User: A phenylalanine sits on a helix of my target, a ParB N-terminal domain-containing protein from Pseudomonadota, flanked by a histidine and, a turn away, a threonine and a leucine. How does a minibinder meet it?

Target: MTKILTNYSILKLPVSQLRPSEKINVEAARMLAKTIAEKGKWIQPILVENRHRVIMDGHHRHFCATLLGLSFIPCVLLSYGDPNLDVTYWSDSAPVAVDQIIQAGLSGELMKLKTTRHRLQVPLPTCSVDLDDLR

Starting binder: MLKKEDIKKLLKLDRKELRKFFKKLIKKYIKNDDYRSLEEVMNQLNEGIRDPKYSKKQKKKLRKMRKEFFKLFLEEVEREERKKKKKQ

Structure prediction before any mutation:
């Protein structure tokens, strides 16, 4: 099986354009926001579906951006057709119906915490963006 | 959910009225598990703070509102977490 090498660009997207598809643990997000604020930098971009801006991975970080009053989040835009993207249910590792994820994001009827797992099968670029540049 | 016109109305409220309004919203959204709407309130306050049509004085007040909303939100989250521990 050959994985396709692809350069993924990081884009700063408005927080308000991003649509969660899963619920979060609010206390975990609060603790993470404190850690991000202490570091003063955003390191890991979140994964976002490119047509509807539905969040694939990074729901807690998205909520952190809101808690921190940020305008933008570093994101990688992906399509579900990307051969490097593996999407499974956490419960049984079965393949996920992509329409379920998209409909959750569009409708706002969020799926339960830790329903889907989005994994890039190649290294995701990291960044070191000062939080002041995301305000 | 707050609309753009709602920001102007919030700027006219005194602090007591504002706290009462925010507490009511937070309790409603947490009760209904509607974190999307809670996040939208914060996002709209953040957008107001960045909006050039508001004066420096208005933006200072908006930043105070955001701080107050966040404080009240955290207090309600902590209250709900204590309820969960009592049930165990």
């Amino acid at each position: 099986m050959t994985k396709i090498l692809t350069n993924y660009s990081i884009l700063k997207l408005p927080v308000s354009q991003l649509r969660p598809s899963e619920k979060i643990n609010v206390e975990a997000a609060r603790m993470l926001a404190k850690t991000i604020a202490e570091k003063g930098k955003w390191i890991q971009p979140i994964l976002v579906e490119n047509r509807h801006r539905v969040i694939m991975d990074g729901h807690h970080r998205h909520f952190c951006a809101t808690l921190l009053g940020l305008s933008f989040i570093p994101c990688v835009l992906l399509s579900y057709g990307d051969p490097n993207l593996d999407v499974t249910y956490w419960s049984d590792s079965a393949p996920v119906a992509v329409d379920q994820i998209i409909q959750a994001g569009l409708s706002g009827e969020l799926m339960k915490l830790k329903t889907t797992r989005h994994r890039l099968q190649v290294p995701l670029p990291t960044c070191s963006v000062d939080l002041d540049d995301l305000r | 959910m707050l609309k753009k016109e709602d920001i102007k109305k919030l700027l006219k409220l005194d602090r007591k009225e504002l706290r009462k309004f925010f507490k009511k919203l937070i309790k409603k959204y947490i009760k209904n598990d509607d974190y999307r709407s809670l996040e939208e309130v914060m996002n709209q306050l953040n957008e107001g703070i960045r909006d050039p049509k508001y004066s420096k004085k208005q933006k200072k007040k908006l930043r105070k509102m955001r701080k107050e909303f966040f404080k009240l939100f955290l207090e309600e989250v902590e209250r709900e977490e204590r309820k969960k521990k009592k049930k165990q």

Advisor: Mainly through its third and fourth helices, which face target Phe63 and its neighbours. All structures and outcomes here are computed, not measured.

User: The first mutant changes binder glutamate 39 to lysine, asparagine 46 to serine and leucine 74 to alanine. Glu39 hydrogen-bonds to target His62 and Thr66 and lies against Phe63, Asn46 touches target Gly69, and Leu74 grazes target Arg30. Does it at least match the start?

Advisor: No, it is predicted to fall short, with no reliable docking. Reversing the charge at 39 may hurt, but the three changes cannot be separated.

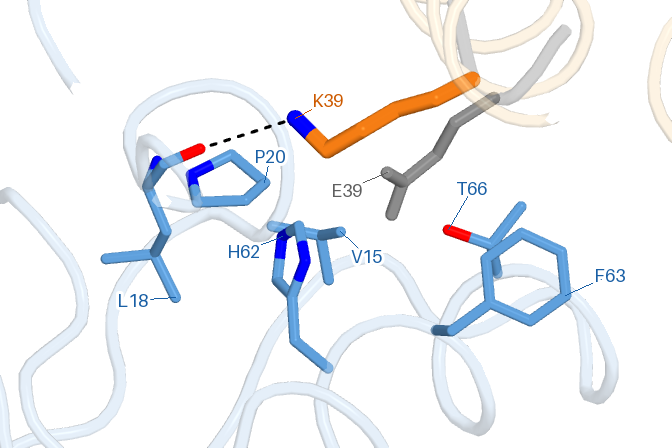
Glutamate 39 to lysine near target His62, Phe63 and Thr66, with the old side chain gray, the new orange and target residues blue. These views use one predicted model apiece and draw its polar contacts as dashes; the text follows the consensus of the predictions, so the two can differ.

User: Binder Tyr35, on helix 3, rests against target Val26. Is tyrosine 35 to phenylalanine neutral?

Advisor: No, it is predicted to be detrimental, and the binder's placement becomes uncertain. The lost hydroxyl may matter, though the contacts don't show how.

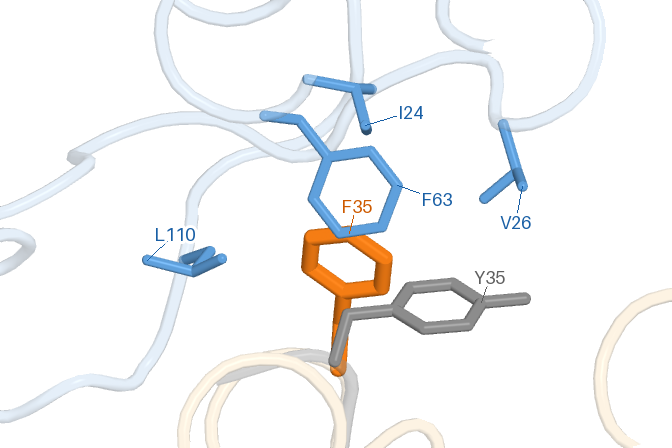
Tyrosine 35 to phenylalanine near target Ile24, Val26 and Phe63.

User: Imagine leucine 38 to phenylalanine, at a helix 3 position with no lasting target contact. How would affinity compare?

Advisor: Predicted affinity is higher, making this the running best. Binder Phe38 reaches target Phe63, and that aromatic packing probably outweighs Glu39 losing its hydrogen bond to target His62 and its packing against Thr66.

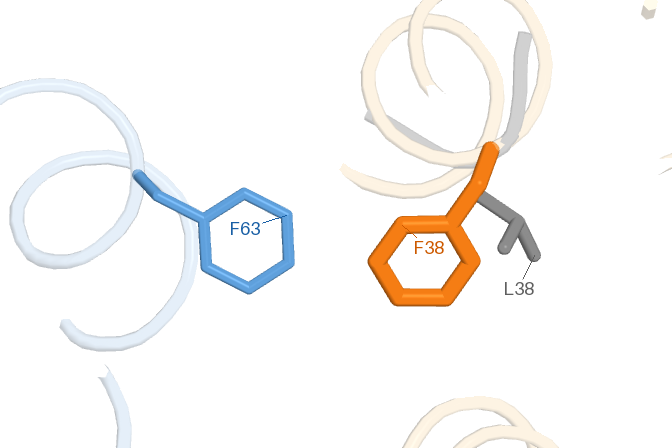
Leucine 38 to phenylalanine beside target Phe63.

User: Binder Arg50, on helix 3, hydrogen-bonds to target Ser71 and the Gly69 backbone. What follows from arginine 50 to histidine?

Advisor: Probably much weaker engagement, with no dependable binding position modelled. Histidine is likely too short to bridge those loop residues.

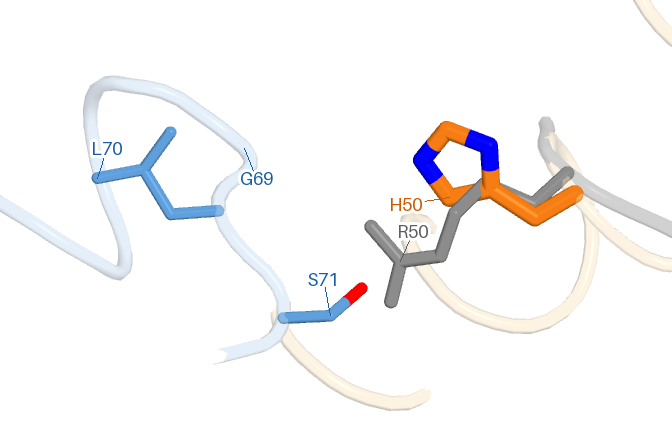
Arginine 50 to histidine near target Gly69, Leu70 and Ser71.

User: Binder Phe70, on helix 4, leans on target Arg30 and Leu67. With only phenylalanine 70 to tryptophan, would binding stay the same?

Advisor: No, it is predicted to increase, so Trp70 is kept. The broader ring adds target Val26 and Phe63, plausibly covering more nonpolar surface. Binder Glu39 regains its bond to target His62, and binder Arg66 gains one to the target's Leu67 backbone.

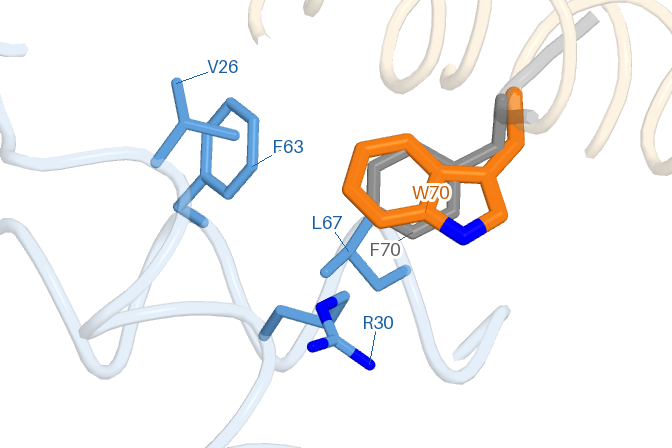
Phenylalanine 70 to tryptophan among target Val26, Arg30, Phe63 and Leu67.

User: Binder Arg36, on helix 3, hydrogen-bonds to the target's Gly105 backbone, close to the like charge of target Arg19. Binder Leu45 and Glu81 make no stable contact. Do arginine 36 to leucine, leucine 45 to isoleucine and glutamate 81 to lysine together reduce affinity?

Advisor: Yes, sharply, in the prediction. Leu36 meets target Gly108 and Leu110, Ile45 stays clear, and Lys81 brushes target Glu27. These contacts neither explain the drop nor single out a change.

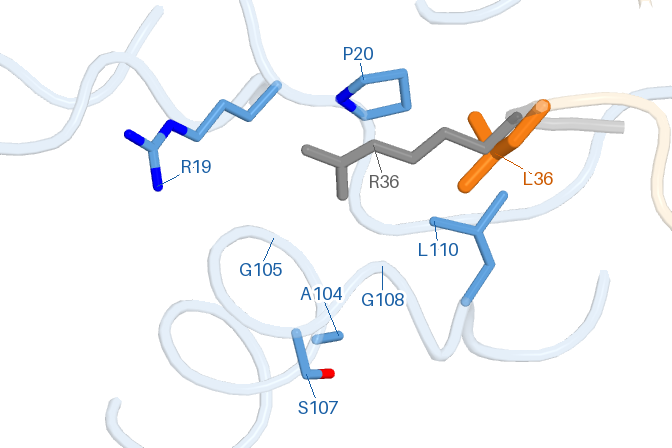
Arginine 36 to leucine near target Arg19, Gly105, Gly108 and Leu110.

User: Arginine 36 to lysine alone keeps a positive charge by target Arg19 and Gly105. Does that mutant hold level with the running best?

Advisor: No, it is predicted to fall far short and finds no settled position. Lysine may retain the repulsion while bonding less well to the backbone.

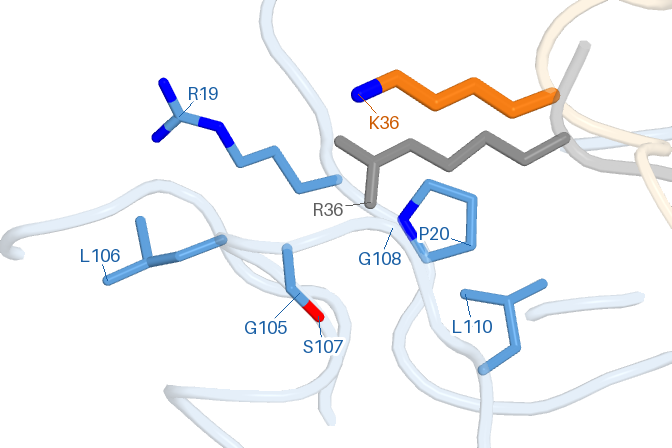
Arginine 36 to lysine near target Arg19, Pro20 and Gly105.

User: Binder Arg66, on helix 4, hydrogen-bonds to the backbone of target Thr66 and Leu67. Is arginine 66 to phenylalanine neutral?

Advisor: No, it is predicted to be very detrimental, leaving the complex ill-defined. A phenyl ring cannot donate those bonds, which this version of the binder may depend on.

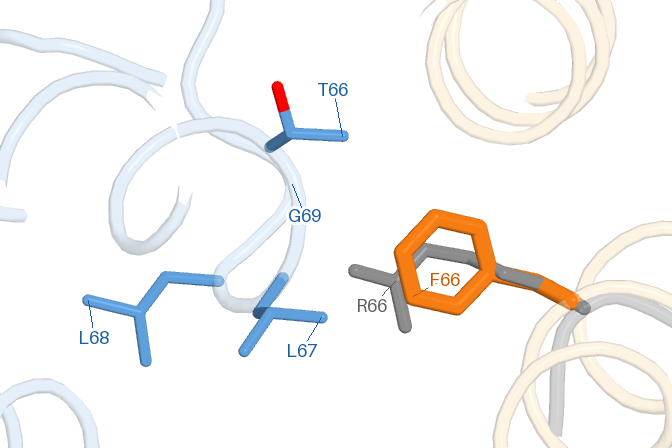
Arginine 66 to phenylalanine, overlaid on the earlier pose, near target Thr66, Leu67 and Gly69.

User: Imagine arginine 36 to alanine, removing both the bond to target Gly105 and the charge near Arg19. How would affinity compare?

Advisor: Predicted affinity is far lower, without a trustworthy docking. Relieving repulsion seems insufficient when so small a side chain offers little contact in return.

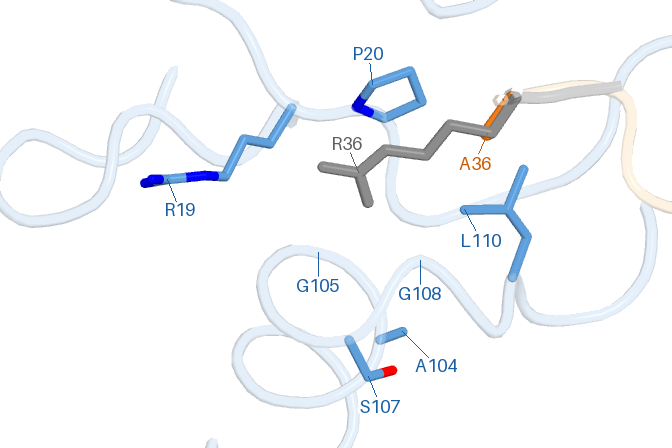
Arginine 36 to alanine, overlaid on the earlier pose, near target Arg19, Gly105 and Leu110.

User: Another mutant combines tyrosine 35 to threonine, glutamate 39 to methionine, arginine 66 to phenylalanine and glutamate 81 to lysine. Binder Tyr35 now skims target Ile24 and Val26, Glu39 contacts target His62 and Phe63, Arg66 has its backbone bonds, and Glu81 is free. What happens to engagement?

Advisor: It probably strengthens, and all four carry forward. Thr35 touches target Phe63, Met39 lies across target His62, Phe63 and Thr66, Phe66 covers target Gly69, and Lys81 stays free. Binder Phe38 also reaches target Leu67, and binder Glu47 bonds to target Ser16, while Trp70 leaves target Val26. Better nonpolar packing may be responsible, but no one change earns the credit. Phe66 fared badly alone, so context evidently matters.

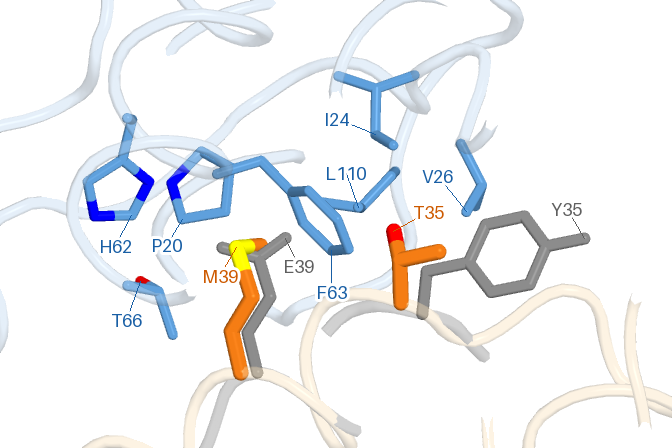
Glutamate 39 to methionine and tyrosine 35 to threonine near target His62, Phe63 and Thr66.

User: Binder Arg50 now bonds to target Ser71 and lies against Arg135. With only arginine 50 to glutamine, would binding stay the same?

Advisor: No, it is predicted to decrease greatly. Gln50 keeps no consistent contact, suggesting, as histidine does, that arginine's reach matters.

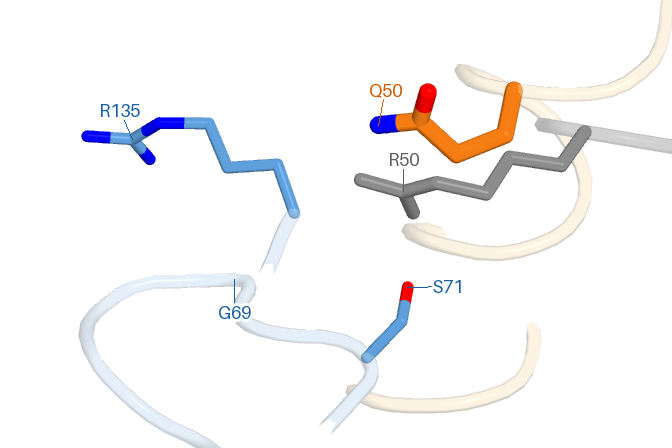
Arginine 50 to glutamine near target Gly69, Ser71 and Arg135.

User: Binder Thr35 and Met39 both touch target Phe63, and Leu74 rests on target Arg30. Do threonine 35 to glutamate, methionine 39 to histidine and leucine 74 to valine reduce affinity?

Advisor: Yes, predicted affinity falls steeply, and no convincing complex emerges. More polar groups beside target Phe63 may be costly, but so may the shorter valine.

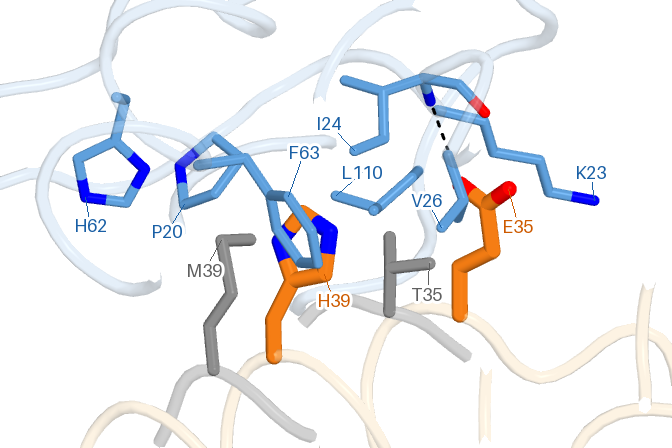
Methionine 39 to histidine and threonine 35 to glutamate near target Ile24, His62 and Phe63.

User: Binder Arg36 now also presses against target Pro20 and Gly108. In this setting, does arginine 36 to lysine match the running best?

Advisor: No, it is predicted to fall far below it, again with uncertain placement. Positive charge alone apparently cannot replace arginine's bonding and packing.

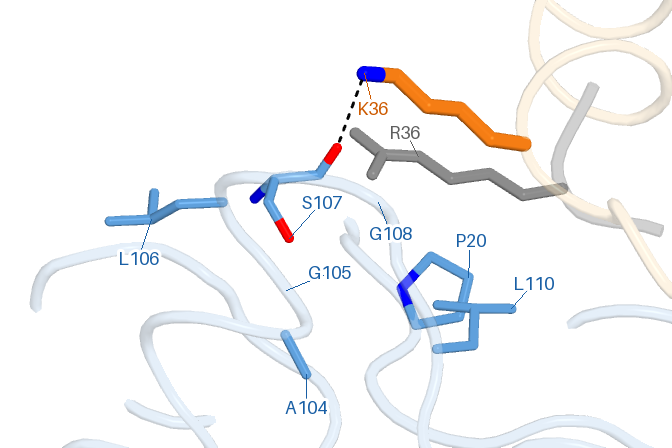
Arginine 36 to lysine near target Pro20, Gly105 and Gly108.

User: Against those same neighbours, is arginine 36 to leucine by itself neutral?

Advisor: No, it is predicted to be beneficial, and it is kept, although binder Glu47 loses its bond to target Ser16. Leu36 nestles against target Pro20, Gly108 and Leu110, probably supplying bulk that alanine lacks without lysine's charge. Its earlier poor showing may reflect the accompanying changes or the different background.

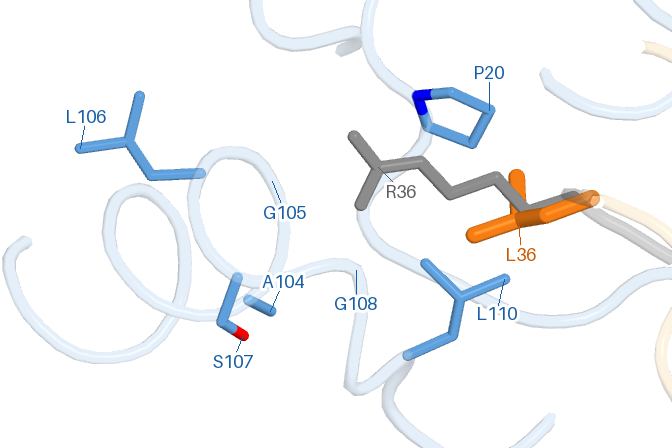
Arginine 36 to leucine near target Pro20, Gly108 and Leu110.

User: Imagine arginine 15 to lysine, on binder helix 2, away from the target. How would affinity compare?

Advisor: Predicted affinity is roughly unchanged, so Arg15 stays. Lysine makes no contact either and preserves the charge.

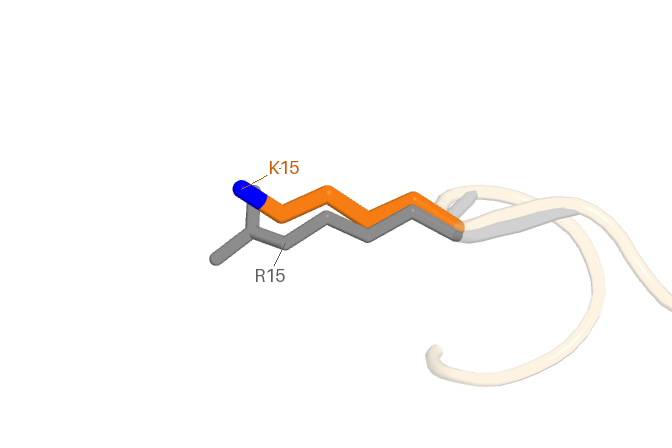
Arginine 15 to lysine, with no target residue close enough to draw.

User: Binder Ile30, also on helix 2, has no regular target contact. What follows from isoleucine 30 to valine?

Advisor: Probably stronger engagement, and Val30 joins the running best. It stays off the target too, so the contacts don't explain the gain.

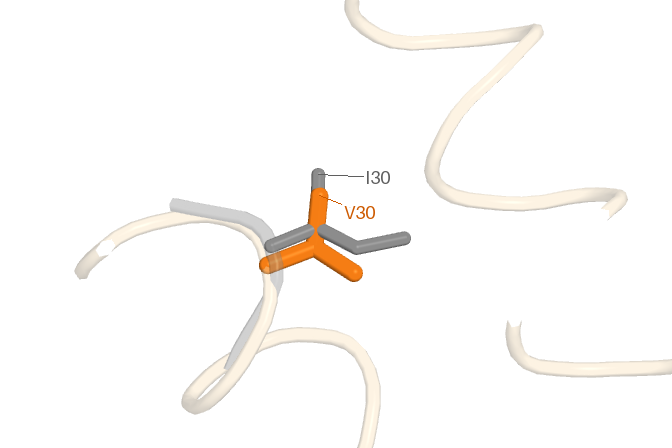
Isoleucine 30 to valine, with no target residue close enough to draw.

User: Binder Met1 and Asp6 lie outside the interface, while Leu74, on helix 4, touches target Arg30. With methionine 1 to glycine, aspartate 6 to serine and leucine 74 to phenylalanine, would binding stay the same?

Advisor: No, it is predicted to increase, and all three are kept. Phe74 spans target Val26, Arg30 and Leu67, and binder Val77 gains contact with target Glu27. Gly1 and Ser6 touch nothing on the target, so the ring is the likeliest contributor, though it is not tested alone.

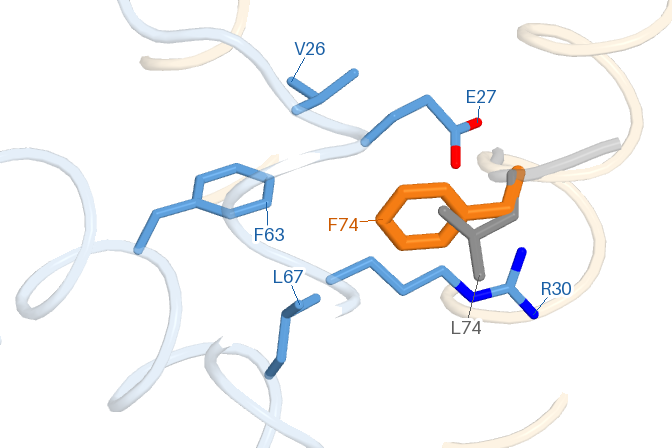
Leucine 74 to phenylalanine near target Val26, Arg30 and Leu67.

User: Which design is best overall?

Advisor: That last mutant, with a confidently modelled interface and far better predicted binding than the start: GLKKESIKKLLKLDRKELRKFFKKLIKKYVKNDDTLSFMEVMNQLNEGIRDPKYSKKQKKKLRKMFKEFWKLFFEEVEREKRKKKKKQ

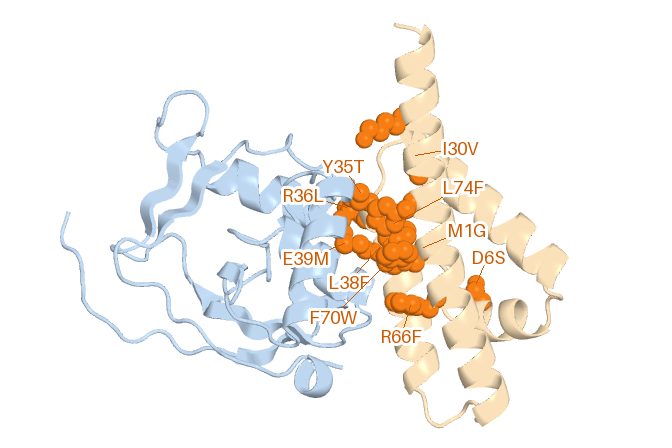
The final complex, with the target pale blue, the binder pale orange and side chains that differ from the start as orange spheres.

User: What does this target want from a binder?

Advisor: The predictions favor nonpolar cover over target Phe63, Leu67, Val26 and the stem of Arg30. Phenylalanine at binder position 38 and tryptophan at 70 each help alone, while Thr35, Met39, Phe66 and Phe74 are supported only in combinations. Binder position 36 suits leucine against target Pro20, Gly108 and Leu110, at least in the later background.

Polar contacts border that patch. Binder Arg50 and Asn46 hydrogen-bond to target Gly69 and Ser71, and binder Asp33 forms a salt bridge with target Lys23, though Asp33 is never varied.

The predictions argue against histidine or glutamine at 50, lysine or alanine at 36, and phenylalanine at 35, or at 66 on its own. Less certainly, they disfavor combinations that put lysine or histidine at 39 while shrinking 74.